Researcher: What is the target, and where does the binder sit?

Modeller: It is a TnsA endonuclease N-terminal domain-containing protein from Paraburkholderia, possibly just one domain of it. The site spans helices, a strand and adjoining loops, with hydrophobic side chains beside charged and polar ones. All structures and binding changes here come from a computer model judging predicted interfaces, not from measurements.

Researcher: The target sequence is MLSDLKYHYLVALEFSEQVVDIREQFPLLPLAPVQDIALLRGIRYPLYAGTTVPIVMTTDFVVTVKADEGSVREYARTVKYADGLAPGNRLSRTLEKFELEKAFWAQRNVDWKLVTETSMSVVMASNLIGLRGCAEIVQELPETDKKA

The starting minibinder, 76 residues long, is QITIMSLIMILMLLPVSPSLVKVYRLIEAKGKDSLSLEEFKEILSQAMSKEELEEISEELVELYEQFEEEEEEEEQ

Predicted structure:
């Protein structure tokens, strides 16, 4: 089920002229490299409850964008409400899972970032250009027709 | 100073991949609800090399200032 935040982010991506492809719920395969990362870092790899069967983790979005000089670039993005990052007993486990995601993508030279309702503008700008111009460009992404 | 939640969001935005769990444990050990930029840099220096920290230094400052400004706006 697509959360409101995931839907909002998806809509923003679809209105961006530089986005040429969006893949949702991308599986982190092959499994062994992710399990190796978990072992190396002392993280328990996620299992189906009460079993030894590993869960195939997913990344919410893999986005392909136009880069400079006609090339393309891929980004990986996971979406979570900021409240899901509140300090507490569950946060440590959440960060463990994000660490596995980030490391999976880092091995593939793909930039992974977390998107929240408070960081969406920063992440959108990071997809397109450096942070210094972020607010101006991100404000225009949903309204790219204005520049036509 | 900015809240722990904002610090975690910054960690997720950094291009170099420090151990998120290690950094969070160091943040928790401070026992504070918020940290200054200097405190946050000190923690990061324990989780990543000097070279890695230098690589992200400009982005780290920019992100910290952005989140600090956003938190100040929310208080009003």
């Amino acid at each position: 089920m697509l959360s409101d935040l995931k839907y909002h982010y998806l809509v923003a991506l679809e209105f961006s002229e530089q986005v040429v492809d969006i893949r949702e719920q991308f599986p982190l395969l092959p499994l062994a490299p992710v399990q190796d990362i978990a072992l190396l870092r002392g993280i328990r790899y996620p299992l189906y409850a009460g079993t030894t069967v590993p869960i195939v983790m997913t990344t919410d979005f893999v986005v392909t964008v136009k880069a400079d000089e006609g090339s393309v670039r891929e980004y990986a993005r996971t979406v979570k409400y900021a409240d899901g990052l509140a300090p507490g007993n569950r946060l440590s486990r959440t960060l463990e899972k994000f660490e596995l995601e980030k490391a999976f993508w880092a091995q593939r030279n793909v930039d992974w970032k977390l998107v929240t309702e408070t960081s969406m503008s920063v992440v959108m700008a990071s997809n397109l250009i450096g942070l210094r111009g972020c607010a101006e460009i991100v404000q225009e992404l949903p309204e790219t027709d204005k520049k036509a | 100073q900015i809240t722990i939640m904002s610090l975690i969001m910054i960690l997720m935005l950094l291009p170099v991949s420090p151990s998120l769990v290690k950094v969070y444990r160091l943040i928790e050990a401070k026992g504070k609800d918020s940290l200054s930029l200097e405190e946050f840099k000190e923690i990061l220096s324990q989780a990543m090399s000097k070279e890695e920290l230098e690589e992200i230094s400009e982005e780290l400052v920019e992100l910290y200032e952005q989140f600090e400004e956003e938190e100040e706006e929310e208080e009003q």

What happens with M12G? The binder's M12, in helix 1, rests against the target's F98, W112 and L114.

Modeller: Predicted binding is far weaker, and the model cannot place the binder reliably. This design probably depends on methionine covering that hydrophobic patch.

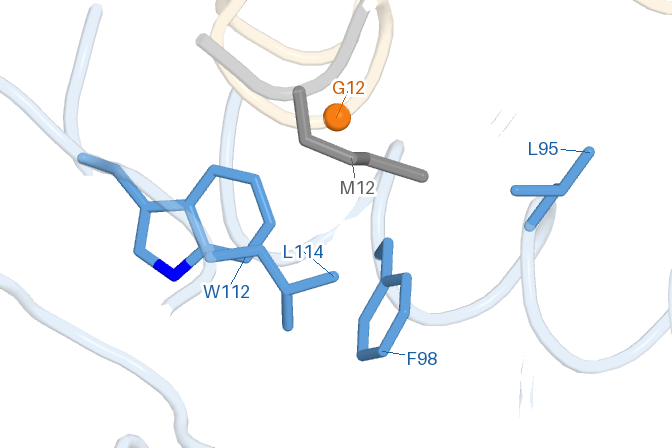
M12G, laid onto the earlier pose near L95, F98, W112 and L114, with the old side chain gray, the new one orange and target residues blue. These views use one predicted model apiece and draw its polar contacts as dashes; a bond that most other predictions lack is treated as absent in the text.

Researcher: What about F67L? This helix 4 phenylalanine only grazes the target's T118 and S119.

Modeller: It is a much poorer predicted binder, with no dependable pose. Such light contact hardly explains that; perhaps the ring supports the binder's own fold.

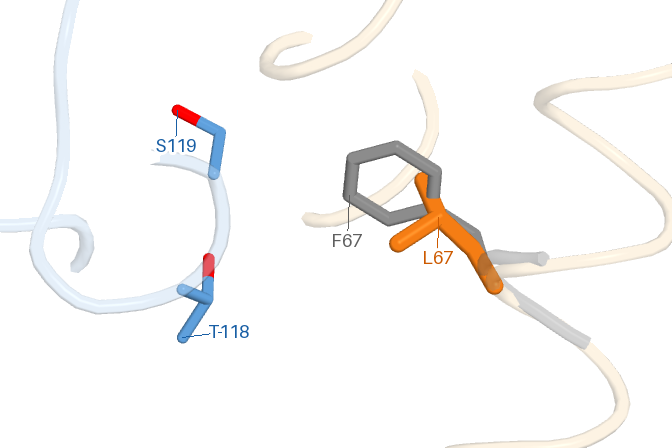
F67L, laid onto the earlier pose beside the target's T118 and S119.

Researcher: And E59N, also in helix 4, where the glutamate has no lasting contact with the target?

Modeller: Predicted affinity decreases, and the pose becomes uncertain. The contacts offer no reason, though asparagine generally suits helices less well than glutamate.

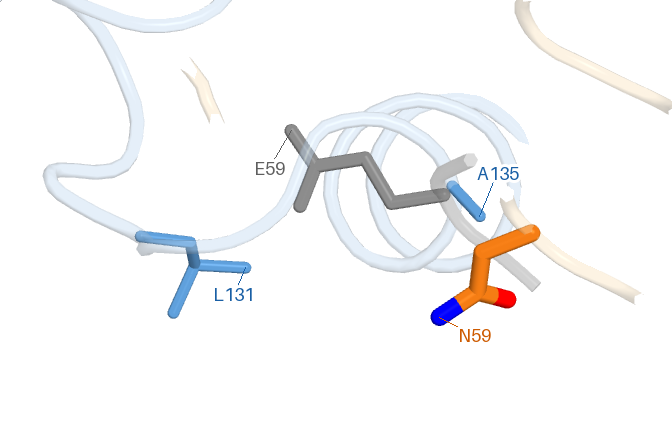
E59N, with the target's L131 and A135.

Researcher: How does P18V fare? That proline lies in the loop after helix 1, without persistent target contact.

Modeller: It outperforms the start in silico and becomes the best design so far. V18 makes no regular contact either, but the binder's V16 gains a backbone hydrogen bond to the target's K102, while the binder's S17 stops leaning on that lysine. Removing proline's constraint may let the loop settle differently.

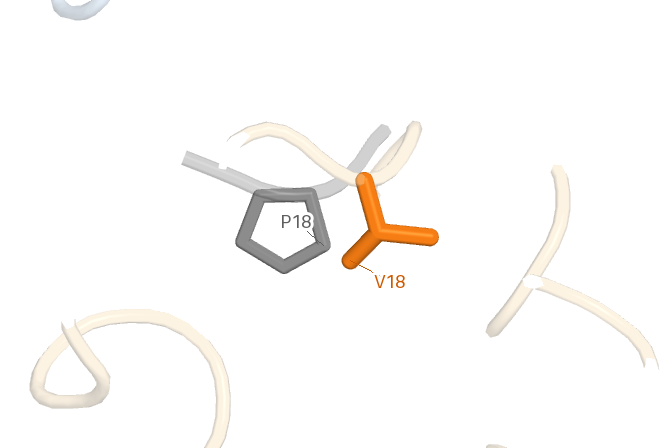
P18V, with no target residue near enough to draw.

Researcher: With V18 in place, what does M5P do? In helix 1, M5 touches the target's A82, L85 and A86.

Modeller: The calculation disfavors it. P5 reaches only L85, and the binder's L20 loses its packing against the target's E99. Proline lacks a backbone NH and may disturb the helix.

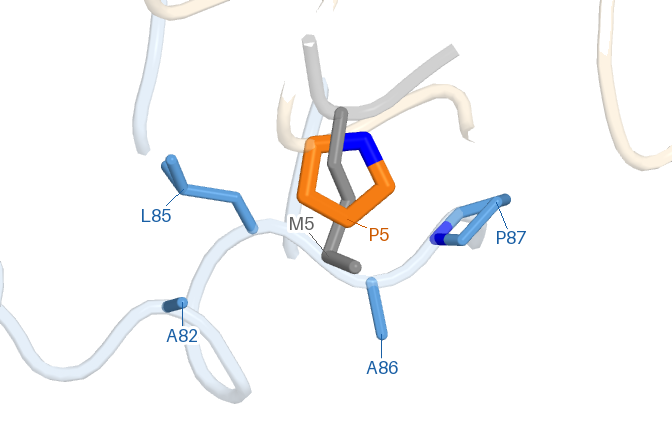
M5P, with the target's A82, L85, A86 and P87.

Researcher: Take S19D. This loop serine hydrogen-bonds to the target's E99.

Modeller: Predicted affinity decreases sharply, and no convincing pose emerges. Aspartate probably replaces a hydrogen-bond donor with a negative charge that repels E99.

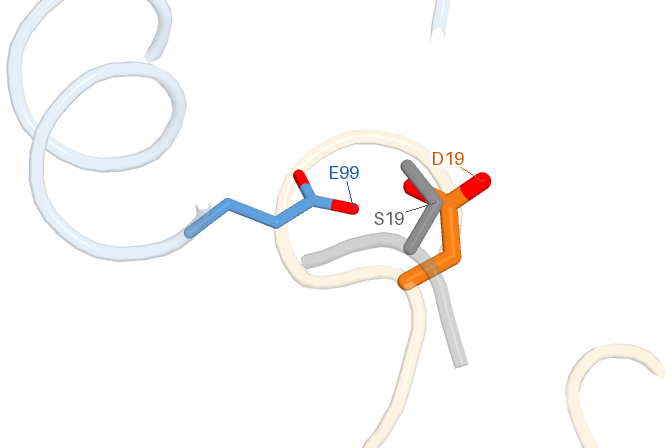
S19D, with the target's E99.

Researcher: What about M9Q? M9, in helix 1, lies against the target's L85 and T116.

Modeller: This is a far better predicted binder and the new best design so far. Q9 keeps both contacts and adds a hydrogen bond to T116, while the binder's F67 settles against the target's T118. Glutamine has about methionine's reach, and its amide seems better matched to the threonine hydroxyl.

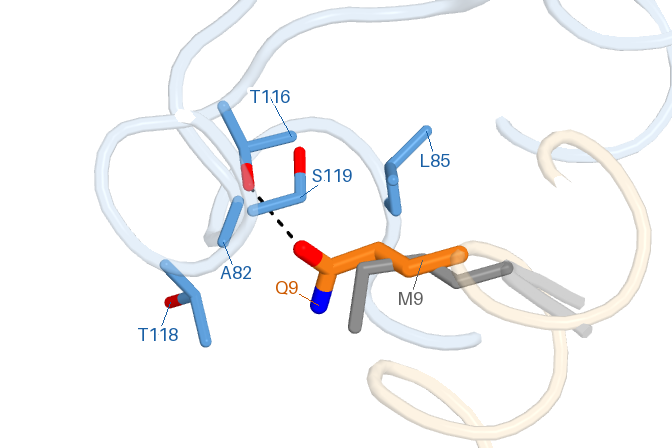
M9Q, with the target's A82, L85, T116, T118 and S119.

Researcher: On the design carrying V18 and Q9, how does E58P do? E58, in helix 4, has no stable target contact.

Modeller: It underperforms in silico. P58 also lacks steady contact, yet the interface shifts. The binder's I8 reaches the target's L91, Q9 hydrogen-bonds to the target's T118, and M12 gains a backbone bond to the target's K102. However, V16 loses its bond to K102, and F67 leaves T118. Proline may distort helix 4, with effects that travel.

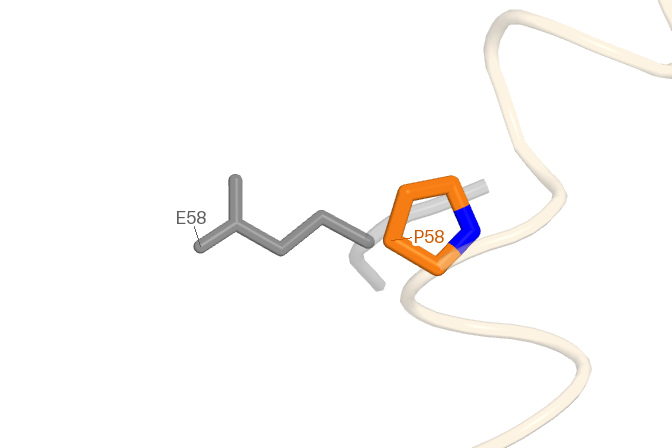
E58P, with no target residue close enough to show.

Researcher: And E70A, where the helix 4 glutamate just brushes the target's T118?

Modeller: Predicted binding is essentially unchanged, so the mutation is not kept. Alanine brushes T118 too, suggesting the charge contributes little.

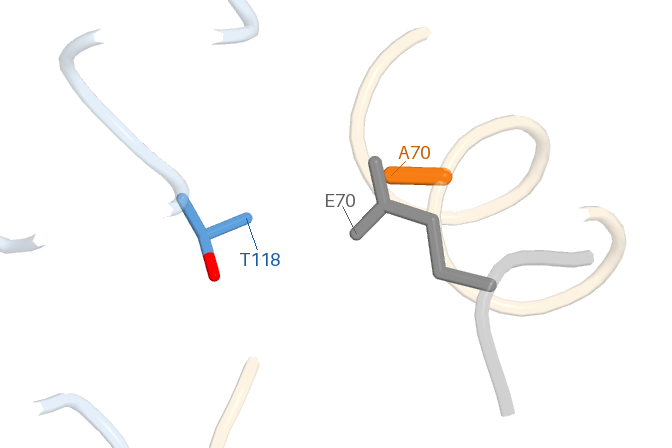
E70A, with the target's T118.

Researcher: What does M12G do with V18 and Q9 present? M12 still sits against the target's F98, W112 and L114.

Modeller: Here predicted affinity increases, making this the best design so far. G12 forms a backbone-to-backbone hydrogen bond with L114. The binder's L20 now packs against W112, and V21 takes over its packing against the target's E99. Glycine probably lets the backbone approach the target's strand. Since the same mutation was strongly disfavored in the starting design, V18, Q9 or both may hold the binder in place without methionine.

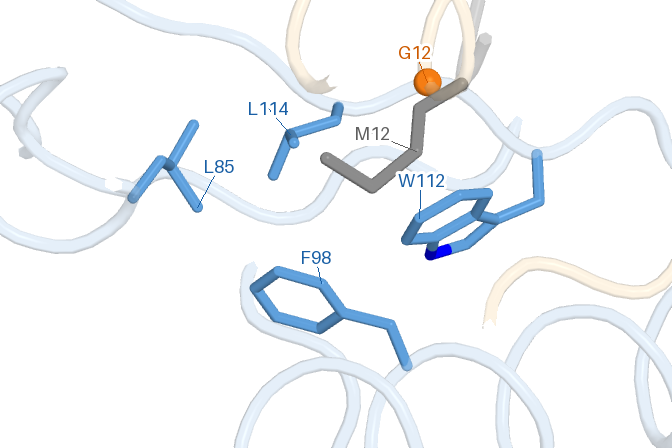
M12G, with the target's L85, F98, W112 and L114.

Researcher: With G12 carried forward too, what about E58P? The glutamate still has no consistent target contact.

Modeller: Predicted binding is much weaker. P58 has no steady contact either. The binder's Q9 gains packing against the target's A82 and a hydrogen bond to T118, but L20 loses its backbone bond to the target's E99. Helix distortion would fit both proline results here.

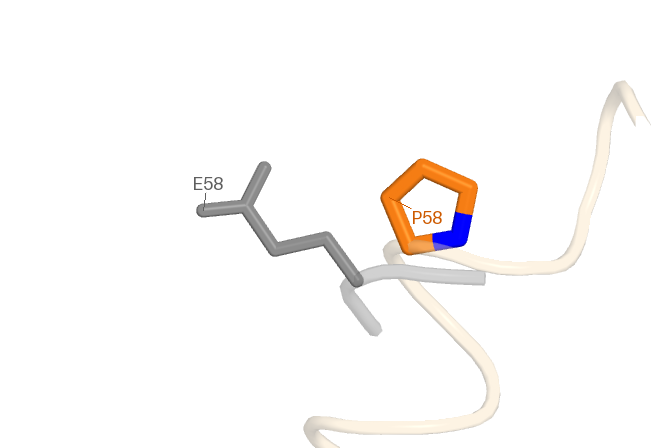
E58P, with no target residue within drawing range.

Researcher: How about G12Y, at the glycine whose backbone bonds to the target's L114?

Modeller: It is a poorer predicted binder. Y12 contacts the target's L95, F98, W112 and L114, but the backbone bond disappears. Despite new packing by the binder's M5, I8 and L13, I8 leaves L95, and L20 loses both F98 and its backbone bond to the target's E99. The ring probably crowds its neighbors and holds the backbone away.

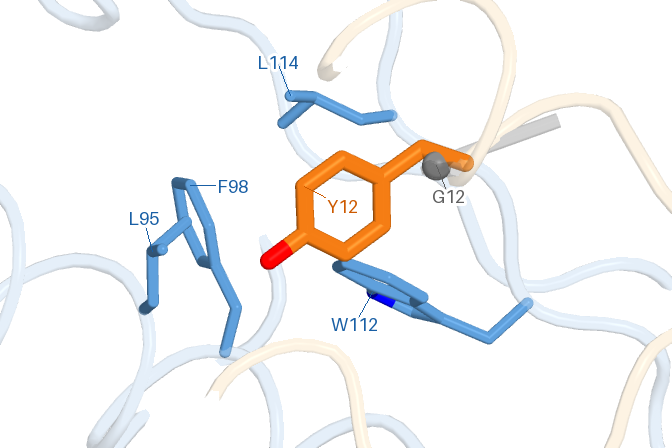
G12Y, with the target's L95, F98, W112 and L114.

Researcher: What does M5A give? That methionine still touches the target's A82, L85 and A86.

Modeller: Predicted affinity stays about level, and M5 remains. Alanine touches only L85, as proline did, so the earlier penalty more likely came from proline's backbone than from lost packing.

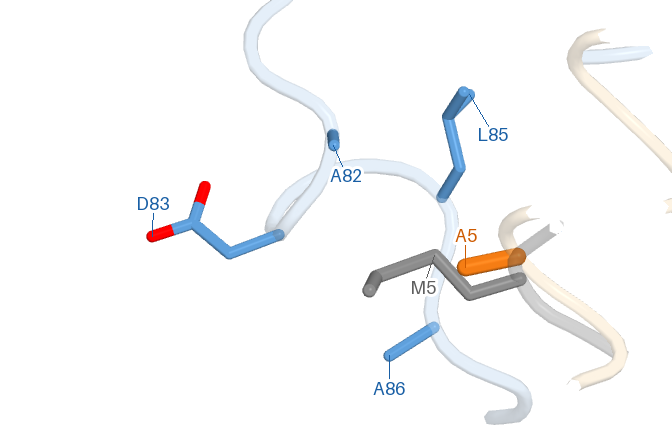
M5A, with the target's A82, D83, L85 and A86.

Researcher: And S19N, replacing the serine that hydrogen-bonds to the target's E99?

Modeller: The mutation is disfavored by the calculation. N19 rests against E99 without that bond, and the binder's V21 stops packing there. Together with S19D, this suggests serine's small hydroxyl has the geometry E99 needs.

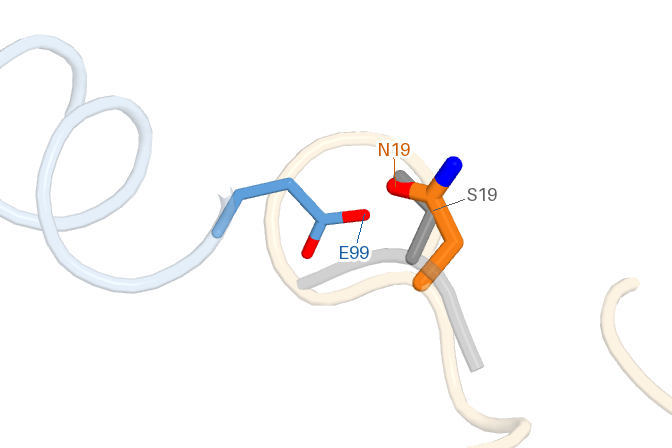
S19N, with the target's E99.

Researcher: What about V21N? In helix 2, V21 contacts the target's L95, E96 and E99, and its backbone bonds to E99.

Modeller: Predicted binding is comparable, so valine stays. N21 instead touches and hydrogen-bonds to the target's S92. The binder's L14 gains a backbone bond to the target's K102, and Y24 bonds to the backbone of the target's G88. L20 reaches L95 but loses its backbone bond to E99. The gains and losses seem to cancel.

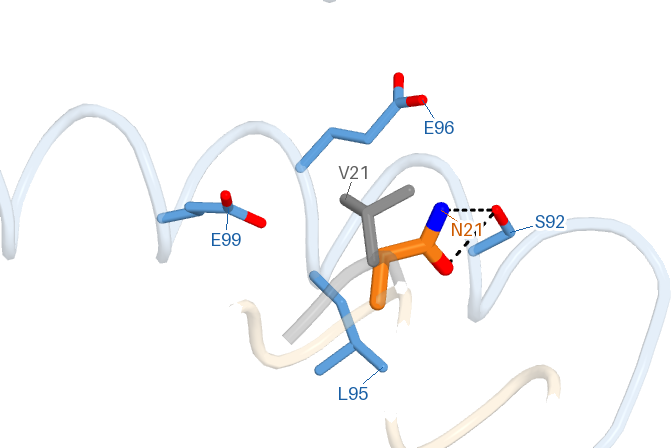
V21N, with the target's S92, L95, E96 and E99.

Researcher: How does E28V fare, at a helix 2 position without sustained target contact?

Modeller: In silico it performs about the same and is not retained. Valine finds no lasting partner either, which probably explains the indifference.

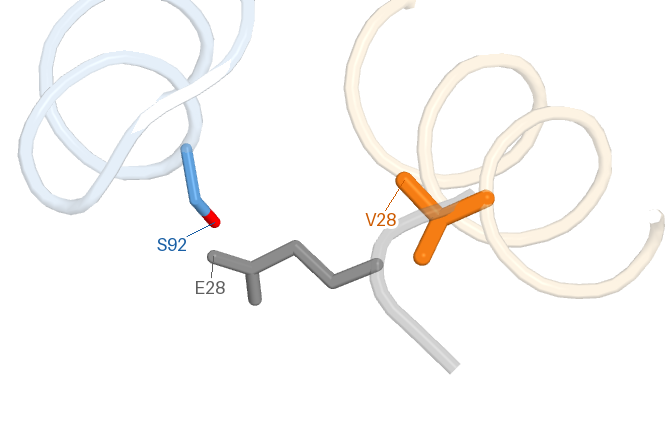
E28V, with the target's S92.

Researcher: And Q66L? This helix 4 glutamine scarcely reaches the target's V122.

Modeller: Predicted affinity hardly moves, so glutamine stays. L66 packs against V122, and the binder's F67 gains contact with V122 and the target's S119, but this extra packing apparently adds little.

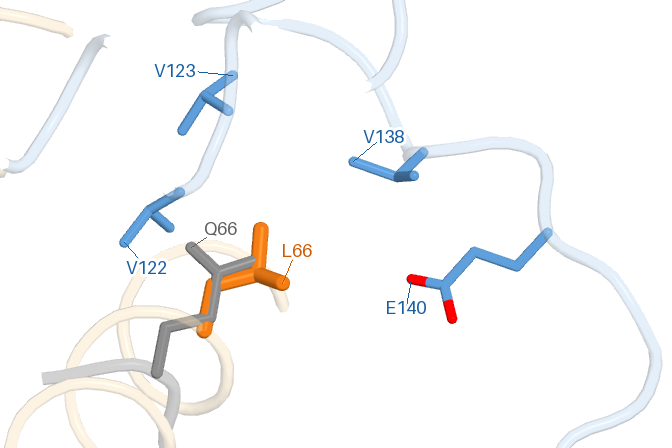
Q66L, with the target's V122, V123, V138 and E140.

Researcher: Which design is best overall?

Modeller: The one combining P18V, M9Q and M12G. It is a far better predicted binder than the start, with a confidently modelled interface.

Its sequence is QITIMSLIQILGLLPVSVSLVKVYRLIEAKGKDSLSLEEFKEILSQAMSKEELEEISEELVELYEQFEEEEEEEEQ

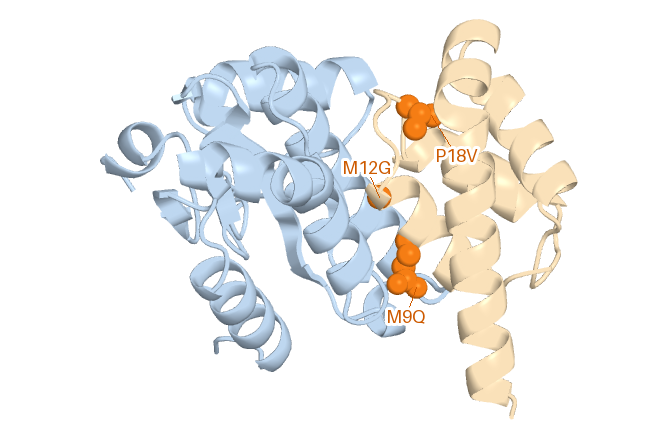
The final complex, with the target pale blue, the binder pale orange and side chains that differ from the start as orange spheres.

Researcher: So what does this target want from a binder?

Modeller: The predictions favor hydrophobic packing interspersed with well-placed hydrogen bonds. The binder's I4, I8, L20, V21 and Y24 cover the target's L85, P87, L91, L95, F98 and W112. Binder position 9 prefers glutamine, bonding to the target's T116, and position 19 prefers serine, bonding to the target's E99. Backbone bonds link binder G12 to target L114, L13 to K113, V16 to K102, and L20 and V21 to E99.

In the binder, valine is favored over proline at 18, and glycine at 12 once V18 and Q9 are present. Phenylalanine is worth keeping at 67, as is glutamate at 59, while position 5 tolerates alanine and 21 asparagine. The predictions argue against proline at helical positions 5 and 58, aspartate or asparagine at 19, and tyrosine at 12, where more packing comes at the expense of backbone hydrogen bonds.